Designing a Small Binder Against a Pentatricopeptide Repeat Protein

The target is a pentatricopeptide repeat-containing protein from Mesangiospermae, and the sequence shown may be only one domain of it.

Target sequence: MKHRGLWRSGAIYAVLVDIYGQYGRFQNAEECVLALKSEGVQLSANMFCALANGYAQQGLCEQTVKVLQLMETEGIEPNLIMLNLLINAFGIAGRHLEALSIFHYIKEIGISPDVVTYSTLMKAFIRAKKYDQVLGIYEEMQSAGCTPDRKARELLQTALGVLEKRQGRGSKS

Starting binder sequence: SMSYEEIFRIARDIYREIQRLIARYNRLKMRVLLIDLHNDDDDDDDDLDEDDREAKREKREILRRLERLIPRLFRLADMLQ

Co-folded model of the target and the binder:
Amino acid sequence: MKHRGLWRSGAIYAVLVDIYGQYGRFQNAEECVLALKSEGVQLSANMFCALANGYAQQGLCEQTVKVLQLMETEGIEPNLIMLNLLINAFGIAGRHLEALSIFHYIKEIGISPDVVTYSTLMKAFIRAKKYDQVLGIYEEMQSAGCTPDRKARELLQTALGVLEKRQGRGSKS
Amino acid sequence: SMSYEEIFRIARDIYREIQRLIARYNRLKMRVLLIDLHNDDDDDDDDLDEDDREAKREKREILRRLERLIPRLFRLADMLQ
């Protein structure tokens, strides 16, 4: 009996994808995905999301898009988690208008944005110093029936605080 | 020097530990991914509830242990060929 194949299981390679993604070793992670596919291991949406999260946390939006493209090539439809990761990647990269385009795409394909979608979009606009548009995003979240959480409320207060300073002292006594 | 049987026992024990860690990791990774997505700034570990902080610490610790154990398993497996 050969021991080599048993010790190098698909479960181990799947976790190596995540590890390589977190260290920004993109080619190694993609090579592990291709090796899993060639061995007949079933690929999952969660694996692609974990890899995409590694790129998104570093603002590597082109690589995050490539993960989406790979996911679609493998016949796995994008989900809200993956699209939120794209919004995050573009937001961290300072590309708030592209993040907004992804938000509109979510709605176009019939997926309902959630509180994470709205808060990630708000954060993208704060990073781009577009504070005046953050209230509108927050109000849209409420209109859609998404209850703001603590983070969303903090993001709104950050934006309102900056706008108040731009108008002078916030106290008009 | 270690015998073949001793090397095999050590590799088996490491493999079993890796499997336990992977099972724990798989239960956590999507939850922590969502926490990371929502709180990707460097300013808010104190703002997370304790359960979320513990989940992030546990994921990080599991990955550190896997980073040490997986190469060790592969080296032992190569010795067994």
């Amino acid at each position: 009996m050969k021991h080599r194949g048993l010790w190098r299981s698909g479960a181990i390679y799947a976790v190596l994808v995540d590890i390589y993604g977190q260290y920004g070793r993109f080619q190694n992670a993609e090579e592990c995905v291709l090796a899993l596919k060639s061995e007949g291991v079933q690929l999952s949406a969660n694996m692609f999301c974990a890899l995409a999260n590694g790129y998104a946390q570093q603002g590597l939006c082109e690589q995050t898009v490539k993960v989406l493209q790979l996911m679609e090539t493998e016949g796995i439809e994008p989900n809200l988690i993956m699209l939120n990761l794209l919004i995050n990647a573009f937001g961290i990269a300072g590309r708030h208008l592209e993040a907004l385009s992804i938000f509109h795409y979510i709605k176009e394909i019939g997926i309902s944005p959630d509180v994470v979608t709205y808060s990630t979009l708000m954060k993208a606009f704060i990073r781009a110093k577009k504070y005046d548009q953050v209230l509108g995003i927050y109000e849209e979240m409420q209109s859609a029936g998404c209850t703001p959480d603590r983070k969303a409320r903090e993001l709104l207060q950050t934006a309102l605080g900056v706008l108040e300073k731009r108008q002078g002292r916030g106290s008009k006594s | 020097s270690m015998s073949y049987e001793e090397i095999f026992r050590i590799a088996r024990d490491i493999y079993r530990e890796i499997q336990r860690l992977i099972a724990r990791y798989n239960r956590l990774k999507m939850r922590v991914l969502l926490i990371d997505l929502h709180n990707d700034d460097d300013d808010d570990d104190d703002d997370l509830d304790e359960d979320d902080r513990e989940a992030k610490r546990e994921k990080r610790e599991i990955l550190r242990r896997l980073e040490r154990l997986i190469p060790r398993l592969f080296r032992l497996a190569d010795m067994l060929q």

Every structure here is computed, and every verdict on binding reflects the predicted quality of the interface, with no laboratory measurement behind it.

Step 1. Residue 80 of the binder lies near the end of helix 3. What follows from the mutation of leucine 80 to tyrosine in the starting design?

Result: Predicted affinity stays about level, so the starting design remains the current lead. Leu80 only grazes the target's Trp7, while Tyr80 packs against it more fully. Elsewhere, the binder's Met30 loses its packing on the target's Ile81. The larger aromatic ring probably suits Trp7, but that local gain does not show up in the overall prediction.

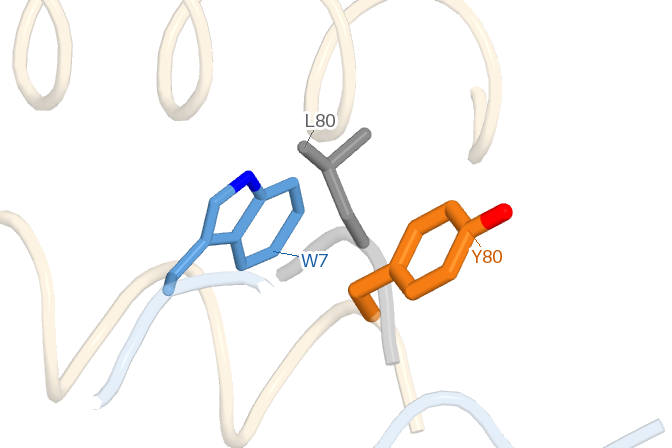
Close-up of the mutation of leucine 80 (gray) to tyrosine (orange) on the binder, with the target's Trp7 in blue. Throughout, dashed lines are the polar contacts of just the one model drawn; the description keeps to bonds found in a majority of the models.

Step 2. Further back in helix 3 is an acidic residue. How does the design respond to glutamate 67 to methionine?

Result: It scores about the same as the current lead, which is kept. Glu67 packs on the target's Ile19 and Tyr23 and also hydrogen-bonds to Tyr23. Met67 keeps the packing and loses the hydrogen bond. A flexible, nonpolar side chain can plausibly cover these two residues as well as the acid does, which would leave little net change.

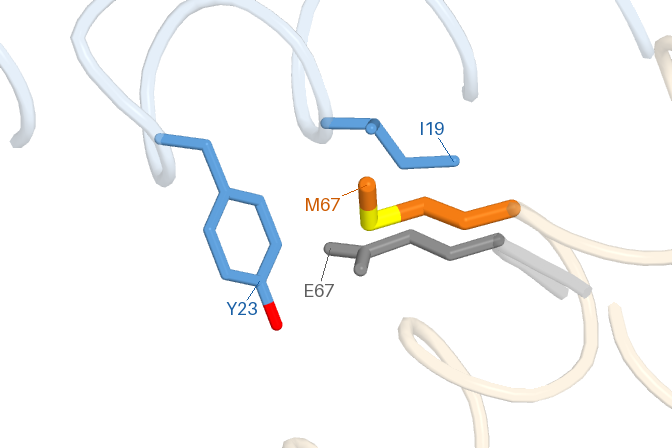
Close-up of the mutation of glutamate 67 (gray) to methionine (orange) on the binder, with the target's Ile19 and Tyr23 in blue.

Step 3. Helix 1 carries a positive charge at residue 29. What does lysine 29 to glutamine do?

Result: Predicted affinity rises, and the glutamine version becomes the current lead. Lys29 forms a salt bridge with the target's Asp18. Gln29 gives that up, and its side chain hydrogen-bonds to the backbone of the target's Asn46 instead. Asp18 is not left alone, because the binder's Lys59 now pairs with it, and the binder's Gln81 gains packing on the target's Arg4. A likely reading is that a neutral side chain fits here once another lysine answers Asp18.

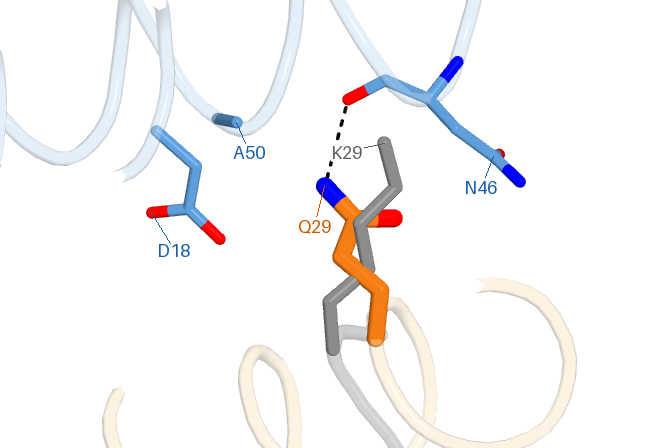
Close-up of the mutation of lysine 29 (gray) to glutamine (orange) on the binder, with the target's Asp18, Asn46 and Ala50 in blue.

Step 4. Two mutations now go in together: glutamine 29 to phenylalanine in helix 1, and phenylalanine 74 to tryptophan in helix 3. Where does the pair land?

Result: The double mutant scores above the current lead and replaces it. Phe29 swaps the hydrogen bond to Asn46 for packing on the target's Asn46, Cys49 and Ala50. Phe74 had packed on the target's Arg8 and Ile12; Trp74 keeps both, adds Tyr13 and Leu16, and its side chain hydrogen-bonds to the backbone of Trp7. The binder's Gln81 loses Arg4. Larger aromatic surface at both sites probably helps, though this step cannot divide the credit between them.

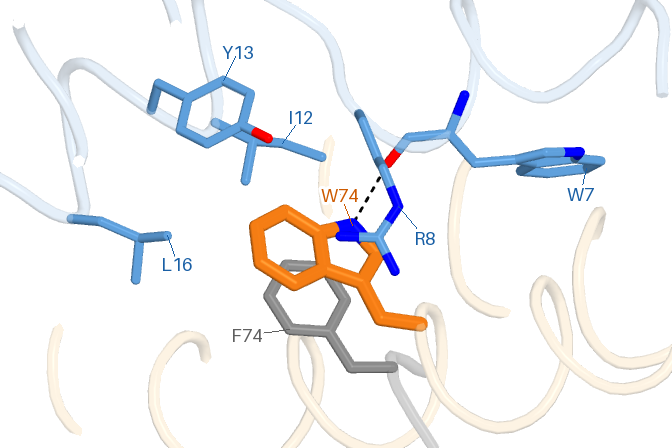
Close-up of the mutation of phenylalanine 74 (gray) to tryptophan (orange) on the binder, with the target's Trp7, Arg8, Ile12, Tyr13 and Leu16 in blue.

Step 5. Both of the next mutations are in helix 1: phenylalanine 8 to tyrosine, and isoleucine 35 to leucine. Do they move the prediction?

Result: There is no real change, and the current lead stands. Tyr8 packs on the target's Trp7 just as Phe8 does, and residue 35 has no steady contact with the target in either form. The backbone of the binder's Asp47 loses a hydrogen bond to the target's Arg150. Since both swaps are between similar side chains, a flat outcome is unsurprising.

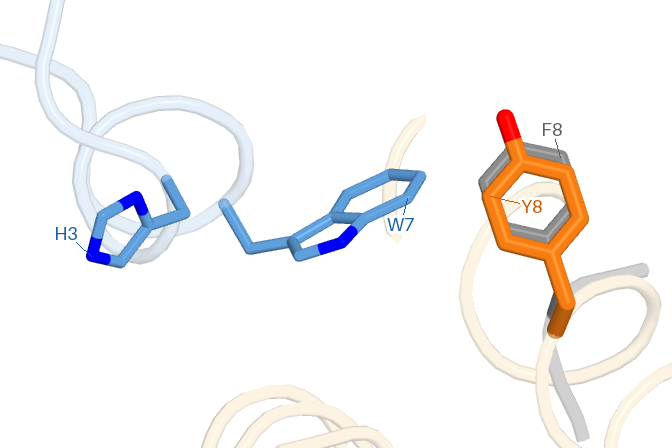
Close-up of the mutation of phenylalanine 8 (gray) to tyrosine (orange) on the binder, with the target's His3 and Trp7 in blue.

Step 6. One mutation falls in the loop after helix 1 and one in helix 3: asparagine 39 to methionine, and leucine 63 to lysine. What becomes of the design?

Result: Predicted affinity falls, and neither mutation is carried forward. Several contacts actually improve: the backbone of Met39 hydrogen-bonds to the target's Lys123, and Lys63 keeps its packing on Ile19 while reaching Gln22 with a hydrogen bond. Against that, the binder's Arg12 loses Trp7 and Leu33 loses Cys49. The contacts do not settle why the total drops, and the two mutations are not separated here.

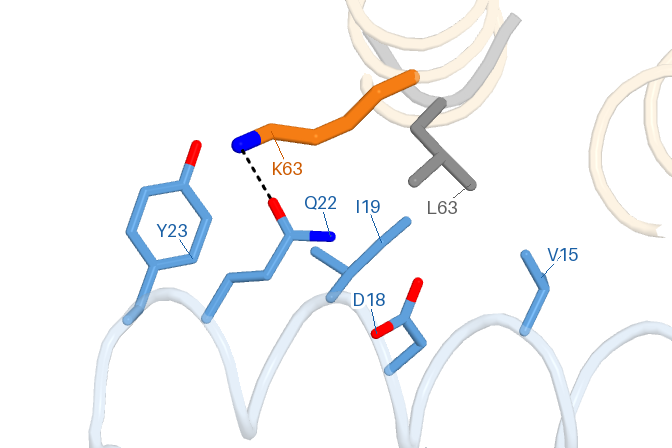
Close-up of the mutation of leucine 63 (gray) to lysine (orange) on the binder, with the target's Val15, Asp18, Ile19, Gln22 and Tyr23 in blue.

Step 7. Leucine and isoleucine have the same atoms in a different arrangement. What does leucine 33 to isoleucine do in the middle of helix 1?

Result: The variant scores below the current lead, which stays in place. Leu33 packs on the target's Cys49, Asn53, Ile81 and Leu85. Ile33 holds on to Cys49 and Asn53 but loses Ile81 and Leu85. As both side chains are equally greasy, shape is the likely issue: the isoleucine seems unable to fill the same space.

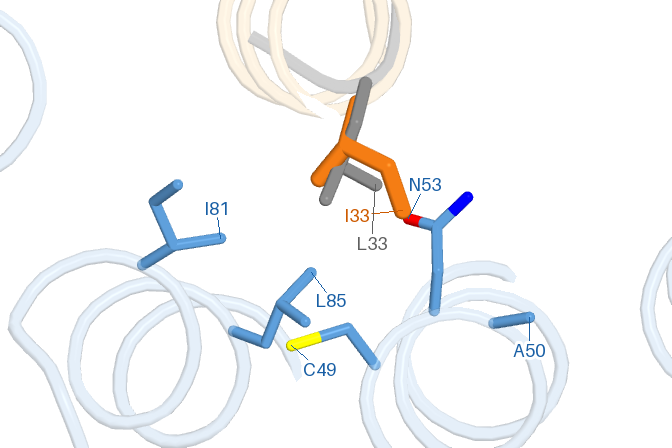
Close-up of the mutation of leucine 33 (gray) to isoleucine (orange) on the binder, with the target's Cys49, Ala50, Asn53, Ile81 and Leu85 in blue.

Step 8. Four mutations are combined: phenylalanine 8 to tyrosine, alanine 11 to glycine and leucine 34 to threonine in helix 1, with leucine 63 to lysine in helix 3. How does the set fare?

Result: Predicted affinity rises, and all four are carried into the new current lead. Tyr8 packs on the target's Leu6 as well as Trp7. Lys63 packs on Ile19, Gln22 and Tyr23 and hydrogen-bonds to Gln22. The binder's Tyr15 gains packing and a hydrogen bond at Ser9, and its Tyr25 gains a hydrogen bond to Gln22. Gly11 touches Trp7 as lightly as Ala11 did, while Thr34 gives up packing on Ile81. Extra polar contacts may contribute, but the gain belongs to the set.

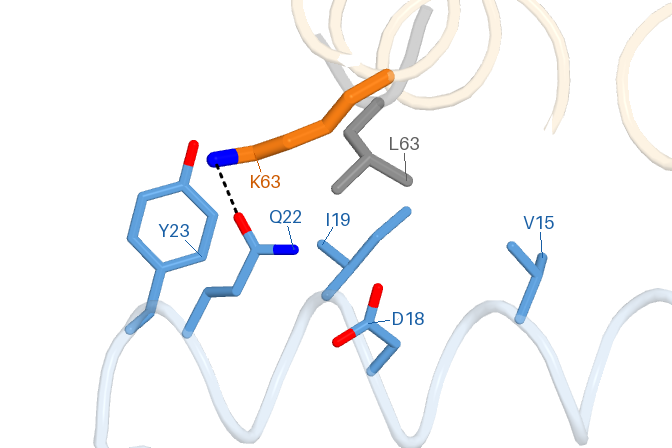
Close-up of the mutation of leucine 63 (gray) to lysine (orange) on the binder, with the target's Val15, Asp18, Ile19, Gln22 and Tyr23 in blue.

Step 9. Residue 33 is revisited, this time with a polar side chain. What is the effect of leucine 33 to glutamine?

Result: It scores far below the current lead, which is retained. In this lead Leu33 packs on the target's Asn53, Ile81 and Leu85; Gln33 keeps only Asn53. The neighbouring Met30 also loses its packing on Ala45. The probable cause is polarity, since an amide is a poor partner for the nonpolar Ile81 and Leu85.

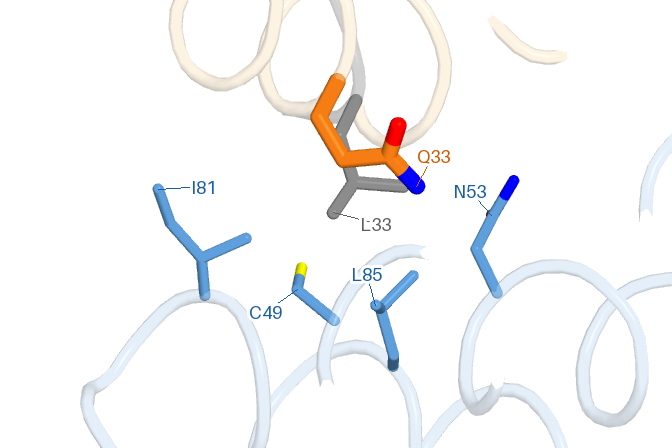
Close-up of the mutation of leucine 33 (gray) to glutamine (orange) on the binder, with the target's Cys49, Asn53, Ile81 and Leu85 in blue.

Step 10. Four mutations are spread over the binder: tyrosine 25 to arginine in helix 1, asparagine 39 to aspartate and aspartate 41 to alanine in the loop, and leucine 80 to valine in helix 3. What do they do together?

Result: Predicted affinity falls, and the current lead is unchanged. Arg25 still packs on the target's Val15 and Asp18 and forms a salt bridge with Asp18, but the hydrogen bond to Gln22 is gone. Ala41 loses the salt bridge that Asp41 made with the target's Lys151, and the binder's Asp44 loses its own. Asp39 merely brushes Lys151, and Val80 loses Trp7. Weaker charge pairing at Lys151 is one plausible factor among several.

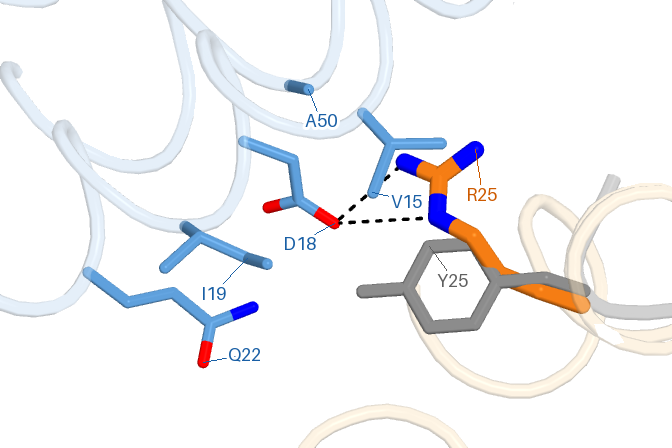
Close-up of the mutation of tyrosine 25 (gray) to arginine (orange) on the binder, with the target's Val15, Asp18, Ile19, Gln22 and Ala50 in blue.

Step 11. Asparagine 26 in helix 1 has only a light contact with the target's Asn46. What happens with asparagine 26 to tyrosine?

Result: The design drops far below the current lead in the predictions and is set aside. The side chain of Tyr26 gains a hydrogen bond to the backbone of the target's Val15, while the binder's Met30 loses Ala45. Those changes are too small to account for such a large fall. Tyrosine is much bulkier than asparagine, so crowding is a possible cause, but the contacts do not prove it.

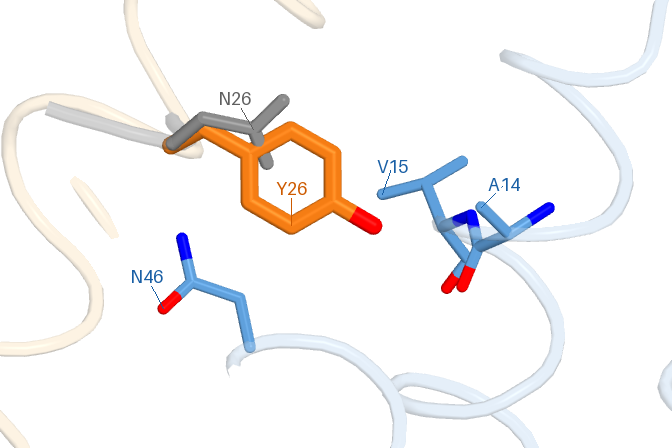
Close-up of the mutation of asparagine 26 (gray) to tyrosine (orange) on the binder, with the target's Ala14, Val15 and Asn46 in blue.

Step 12. Helix 1 takes two mutations, one near each end: tyrosine 8 to valine, and leucine 37 to phenylalanine. How does this pair rank?

Result: Below the current lead, which carries on. Val8 only skims Trp7, where Tyr8 packs on both Leu6 and Trp7. Phe37 packs on the target's Asn84, Leu85 and Val116, but loses Asn88 and the backbone hydrogen bond to Lys123. The binder's Tyr15 and His38 also lose hydrogen bonds, to Ser9 and Ser119. Valine's small size probably explains the thin contact at Trp7; how much each mutation costs is unresolved.

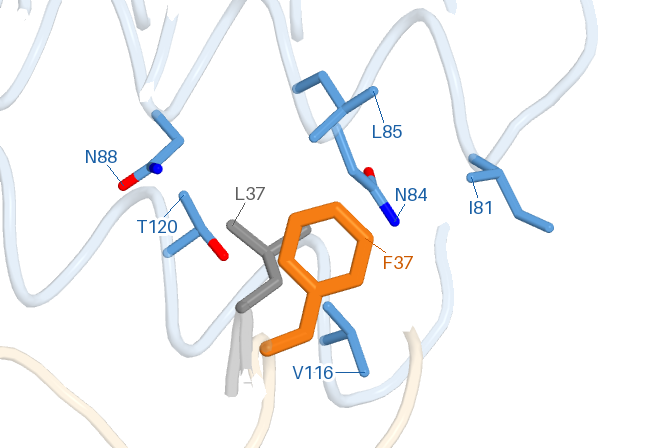
Close-up of the mutation of leucine 37 (gray) to phenylalanine (orange) on the binder, with the target's Ile81, Asn84, Leu85, Asn88, Val116 and Thr120 in blue.

Step 13. Residue 8 is tested by itself. What does tyrosine 8 to histidine do?

Result: Predicted affinity is essentially unchanged, and the current lead keeps Tyr8. His8 still packs on the target's Trp7 but loses Leu6, and the binder's Tyr15 loses its hydrogen bond to Ser9. Histidine is also a flat aromatic ring, which likely lets it stand in against Trp7.

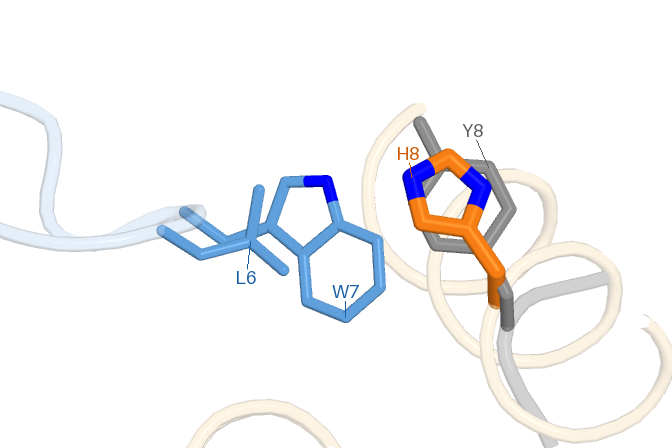
Close-up of the mutation of tyrosine 8 (gray) to histidine (orange) on the binder, with the target's Leu6 and Trp7 in blue.

Step 14. Leucine 33 to arginine in helix 1 is joined by leucine 66 to isoleucine in helix 3. What is the outcome?

Result: The pair scores far below the current lead, and both mutations are dropped. The model no longer places the binder on the target with any confidence, so new contacts cannot be read. What is at stake is clear from the lead: Leu33 packs on Asn53, Ile81 and Leu85, and Leu66 packs on Val15. A charged arginine facing nonpolar residues is the likelier culprit, though the pair was not split.

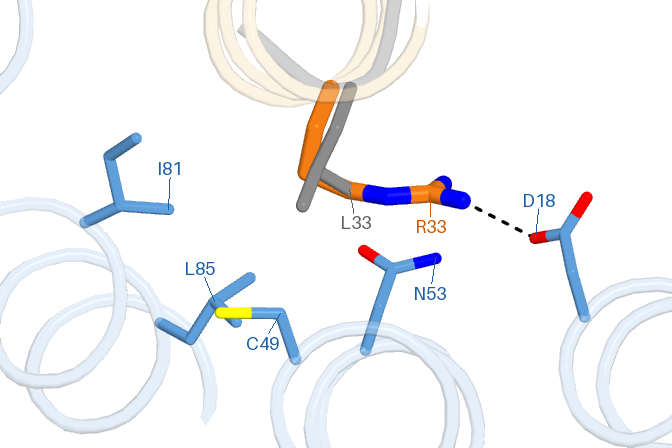
Close-up of the mutation of leucine 33 (gray) to arginine (orange) on the binder, with the target's Asp18, Cys49, Asn53, Ile81 and Leu85 in blue.

Step 15. One mutation from step 8 is now reversed alone. What does lysine 63 to leucine do in helix 3?

Result: The prediction barely moves, and Lys63 stays in the current lead. Leu63 packs on the target's Ile19 but loses Gln22 and Tyr23. The binder's Tyr25 also loses its hydrogen bond to Gln22, Phe29 loses Asp18 and Leu66 loses Val15, while Asn26 gains a hydrogen bond to Asn46. Both side chains have a long nonpolar stretch that can cover Ile19, which may be why either is accepted.

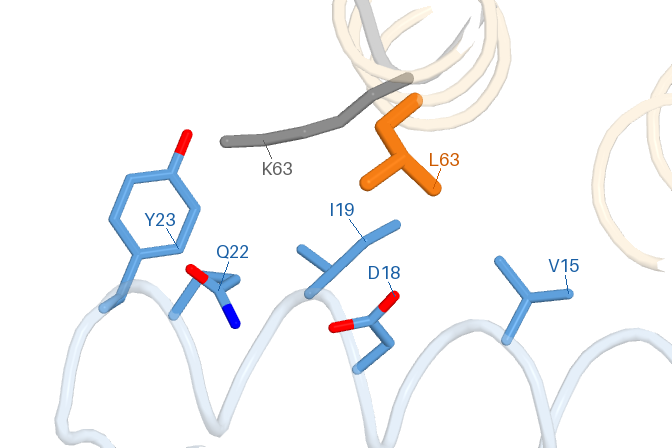
Close-up of the mutation of lysine 63 (gray) to leucine (orange) on the binder, with the target's Val15, Asp18, Ile19, Gln22 and Tyr23 in blue.

Step 16. Tryptophan 74 in helix 3 came in with step 4. What does tryptophan 74 to valine do?

Result: Predicted affinity falls a long way, and the current lead keeps its tryptophan. Trp74 packs on the target's Arg8, Ile12, Tyr13 and Leu16, and its side chain hydrogen-bonds to the backbone of Trp7. Val74 retains only a faint touch on Trp7. The binder's Tyr8 loses Trp7 and Tyr15 loses Ser9, despite new hydrogen bonds from Asn26. Valine is probably just too small to fill the space.

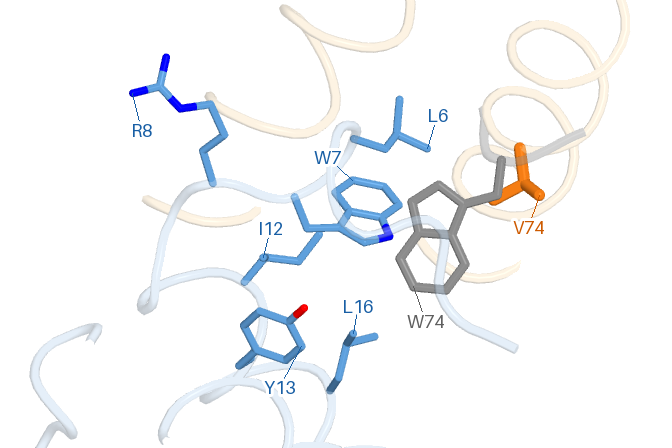
Close-up of the mutation of tryptophan 74 (gray) to valine (orange) on the binder, with the target's Leu6, Trp7, Arg8, Ile12, Tyr13 and Leu16 in blue.

Step 17. Four mutations arrive at once: tyrosine 25 to histidine in helix 1, aspartate 40 to alanine in the loop, and glutamate 67 to arginine and leucine 76 to phenylalanine in helix 3. Where does this leave the design?

Result: It scores below the current lead, which is kept. His25 still packs on Val15 and Asp18 and hydrogen-bonds to Asp18, but loses Gln22. Ala40 loses the salt bridge to the target's Lys123. Arg67 keeps all the contacts of Glu67, and residue 76 only grazes Trp7 in either form. The binder's Asp44 also loses Lys151, although Asp41 picks up Arg127. Lost charge pairing is a reasonable suspect, not an isolated one.

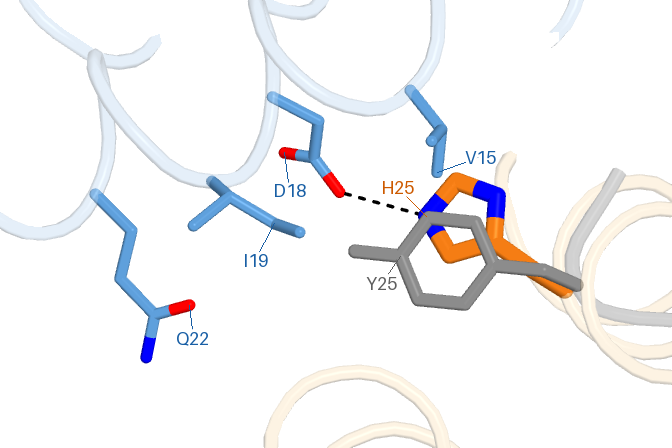
Close-up of the mutation of tyrosine 25 (gray) to histidine (orange) on the binder, with the target's Val15, Asp18, Ile19 and Gln22 in blue.

Step 18. Another four are combined: tyrosine 8 to tryptophan and histidine 38 to alanine in helix 1, with aspartate 78 to threonine and leucine 80 to glutamate in helix 3. What is the result?

Result: The design scores far below the current lead, and none of the four is kept. The binder shifts on the target. Trp8 finds no steady contact, and Ala38 merely brushes Lys151, where His38 packs on Val116, Asp149 and Lys151 and hydrogen-bonds to Ser119 and Asp149. Thr78 loses the salt bridge to Arg8; Glu80 gains one with Arg4 but gives up Leu6 and Trp7. Losing so many anchors together plausibly explains the shift, without singling one out.

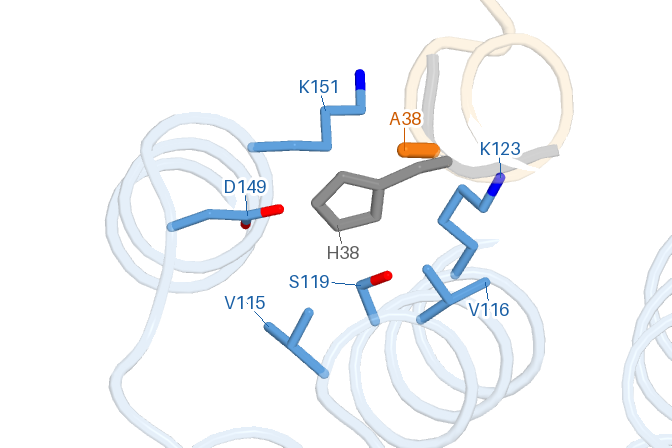
Close-up of the mutation of histidine 38 (gray) to alanine (orange) on the binder, with the target's Val115, Val116, Ser119, Lys123, Asp149 and Lys151 in blue.

The best design overall is the lead set in step 8. It differs from the start by Tyr8, Gly11, Phe29, Thr34, Lys63 and Trp74, and its predicted affinity is far above that of the starting design.

Final binder sequence: SMSYEEIYRIGRDIYREIQRLIARYNRLFMRVLTIDLHNDDDDDDDDLDEDDREAKREKREIKRRLERLIPRLWRLADMLQ

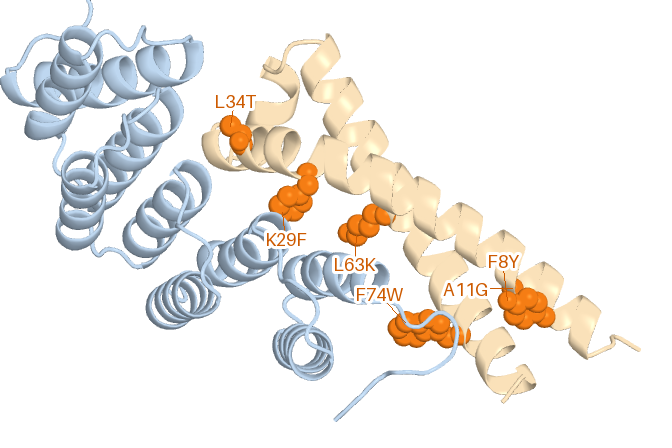
The whole final complex, with the target in pale blue, the binder in pale orange and the side chains that differ from the start as orange spheres.

What does this target want from a binder? The predictions favor a nonpolar core along helix 1. Leucine at 33 is the clearest case: isoleucine costs something and glutamine far more, so both shape and polarity seem to matter against Ile81 and Leu85. Arginine there also fares badly, though in a pair. At 29, glutamine outranks lysine, and phenylalanine goes further in company with Trp74. Asparagine 26 is best left small, since tyrosine is strongly disfavored.

On helix 3, residue 74 wants a large aromatic side chain to cover Arg8, Ile12, Tyr13 and Leu16; valine there is a heavy loss. Some positions are forgiving. Phenylalanine, tyrosine and histidine look nearly interchangeable at 8, as do leucine and lysine at 63, and methionine can replace glutamate at 67.

The target's basic Lys123 and Lys151 call for acidic partners, which the binder supplies at 40, 41 and 44. Removing the acid at 40 or 41 appears only in sets that score lower, so keeping both is sensible but not proven. The same caution covers Tyr25, Leu37, His38 and Asp78, whose replacements were never tested alone. Above all, the predictions advise against putting polar or charged groups opposite Ile81 and Leu85, or shrinking the aromatic anchor at 74.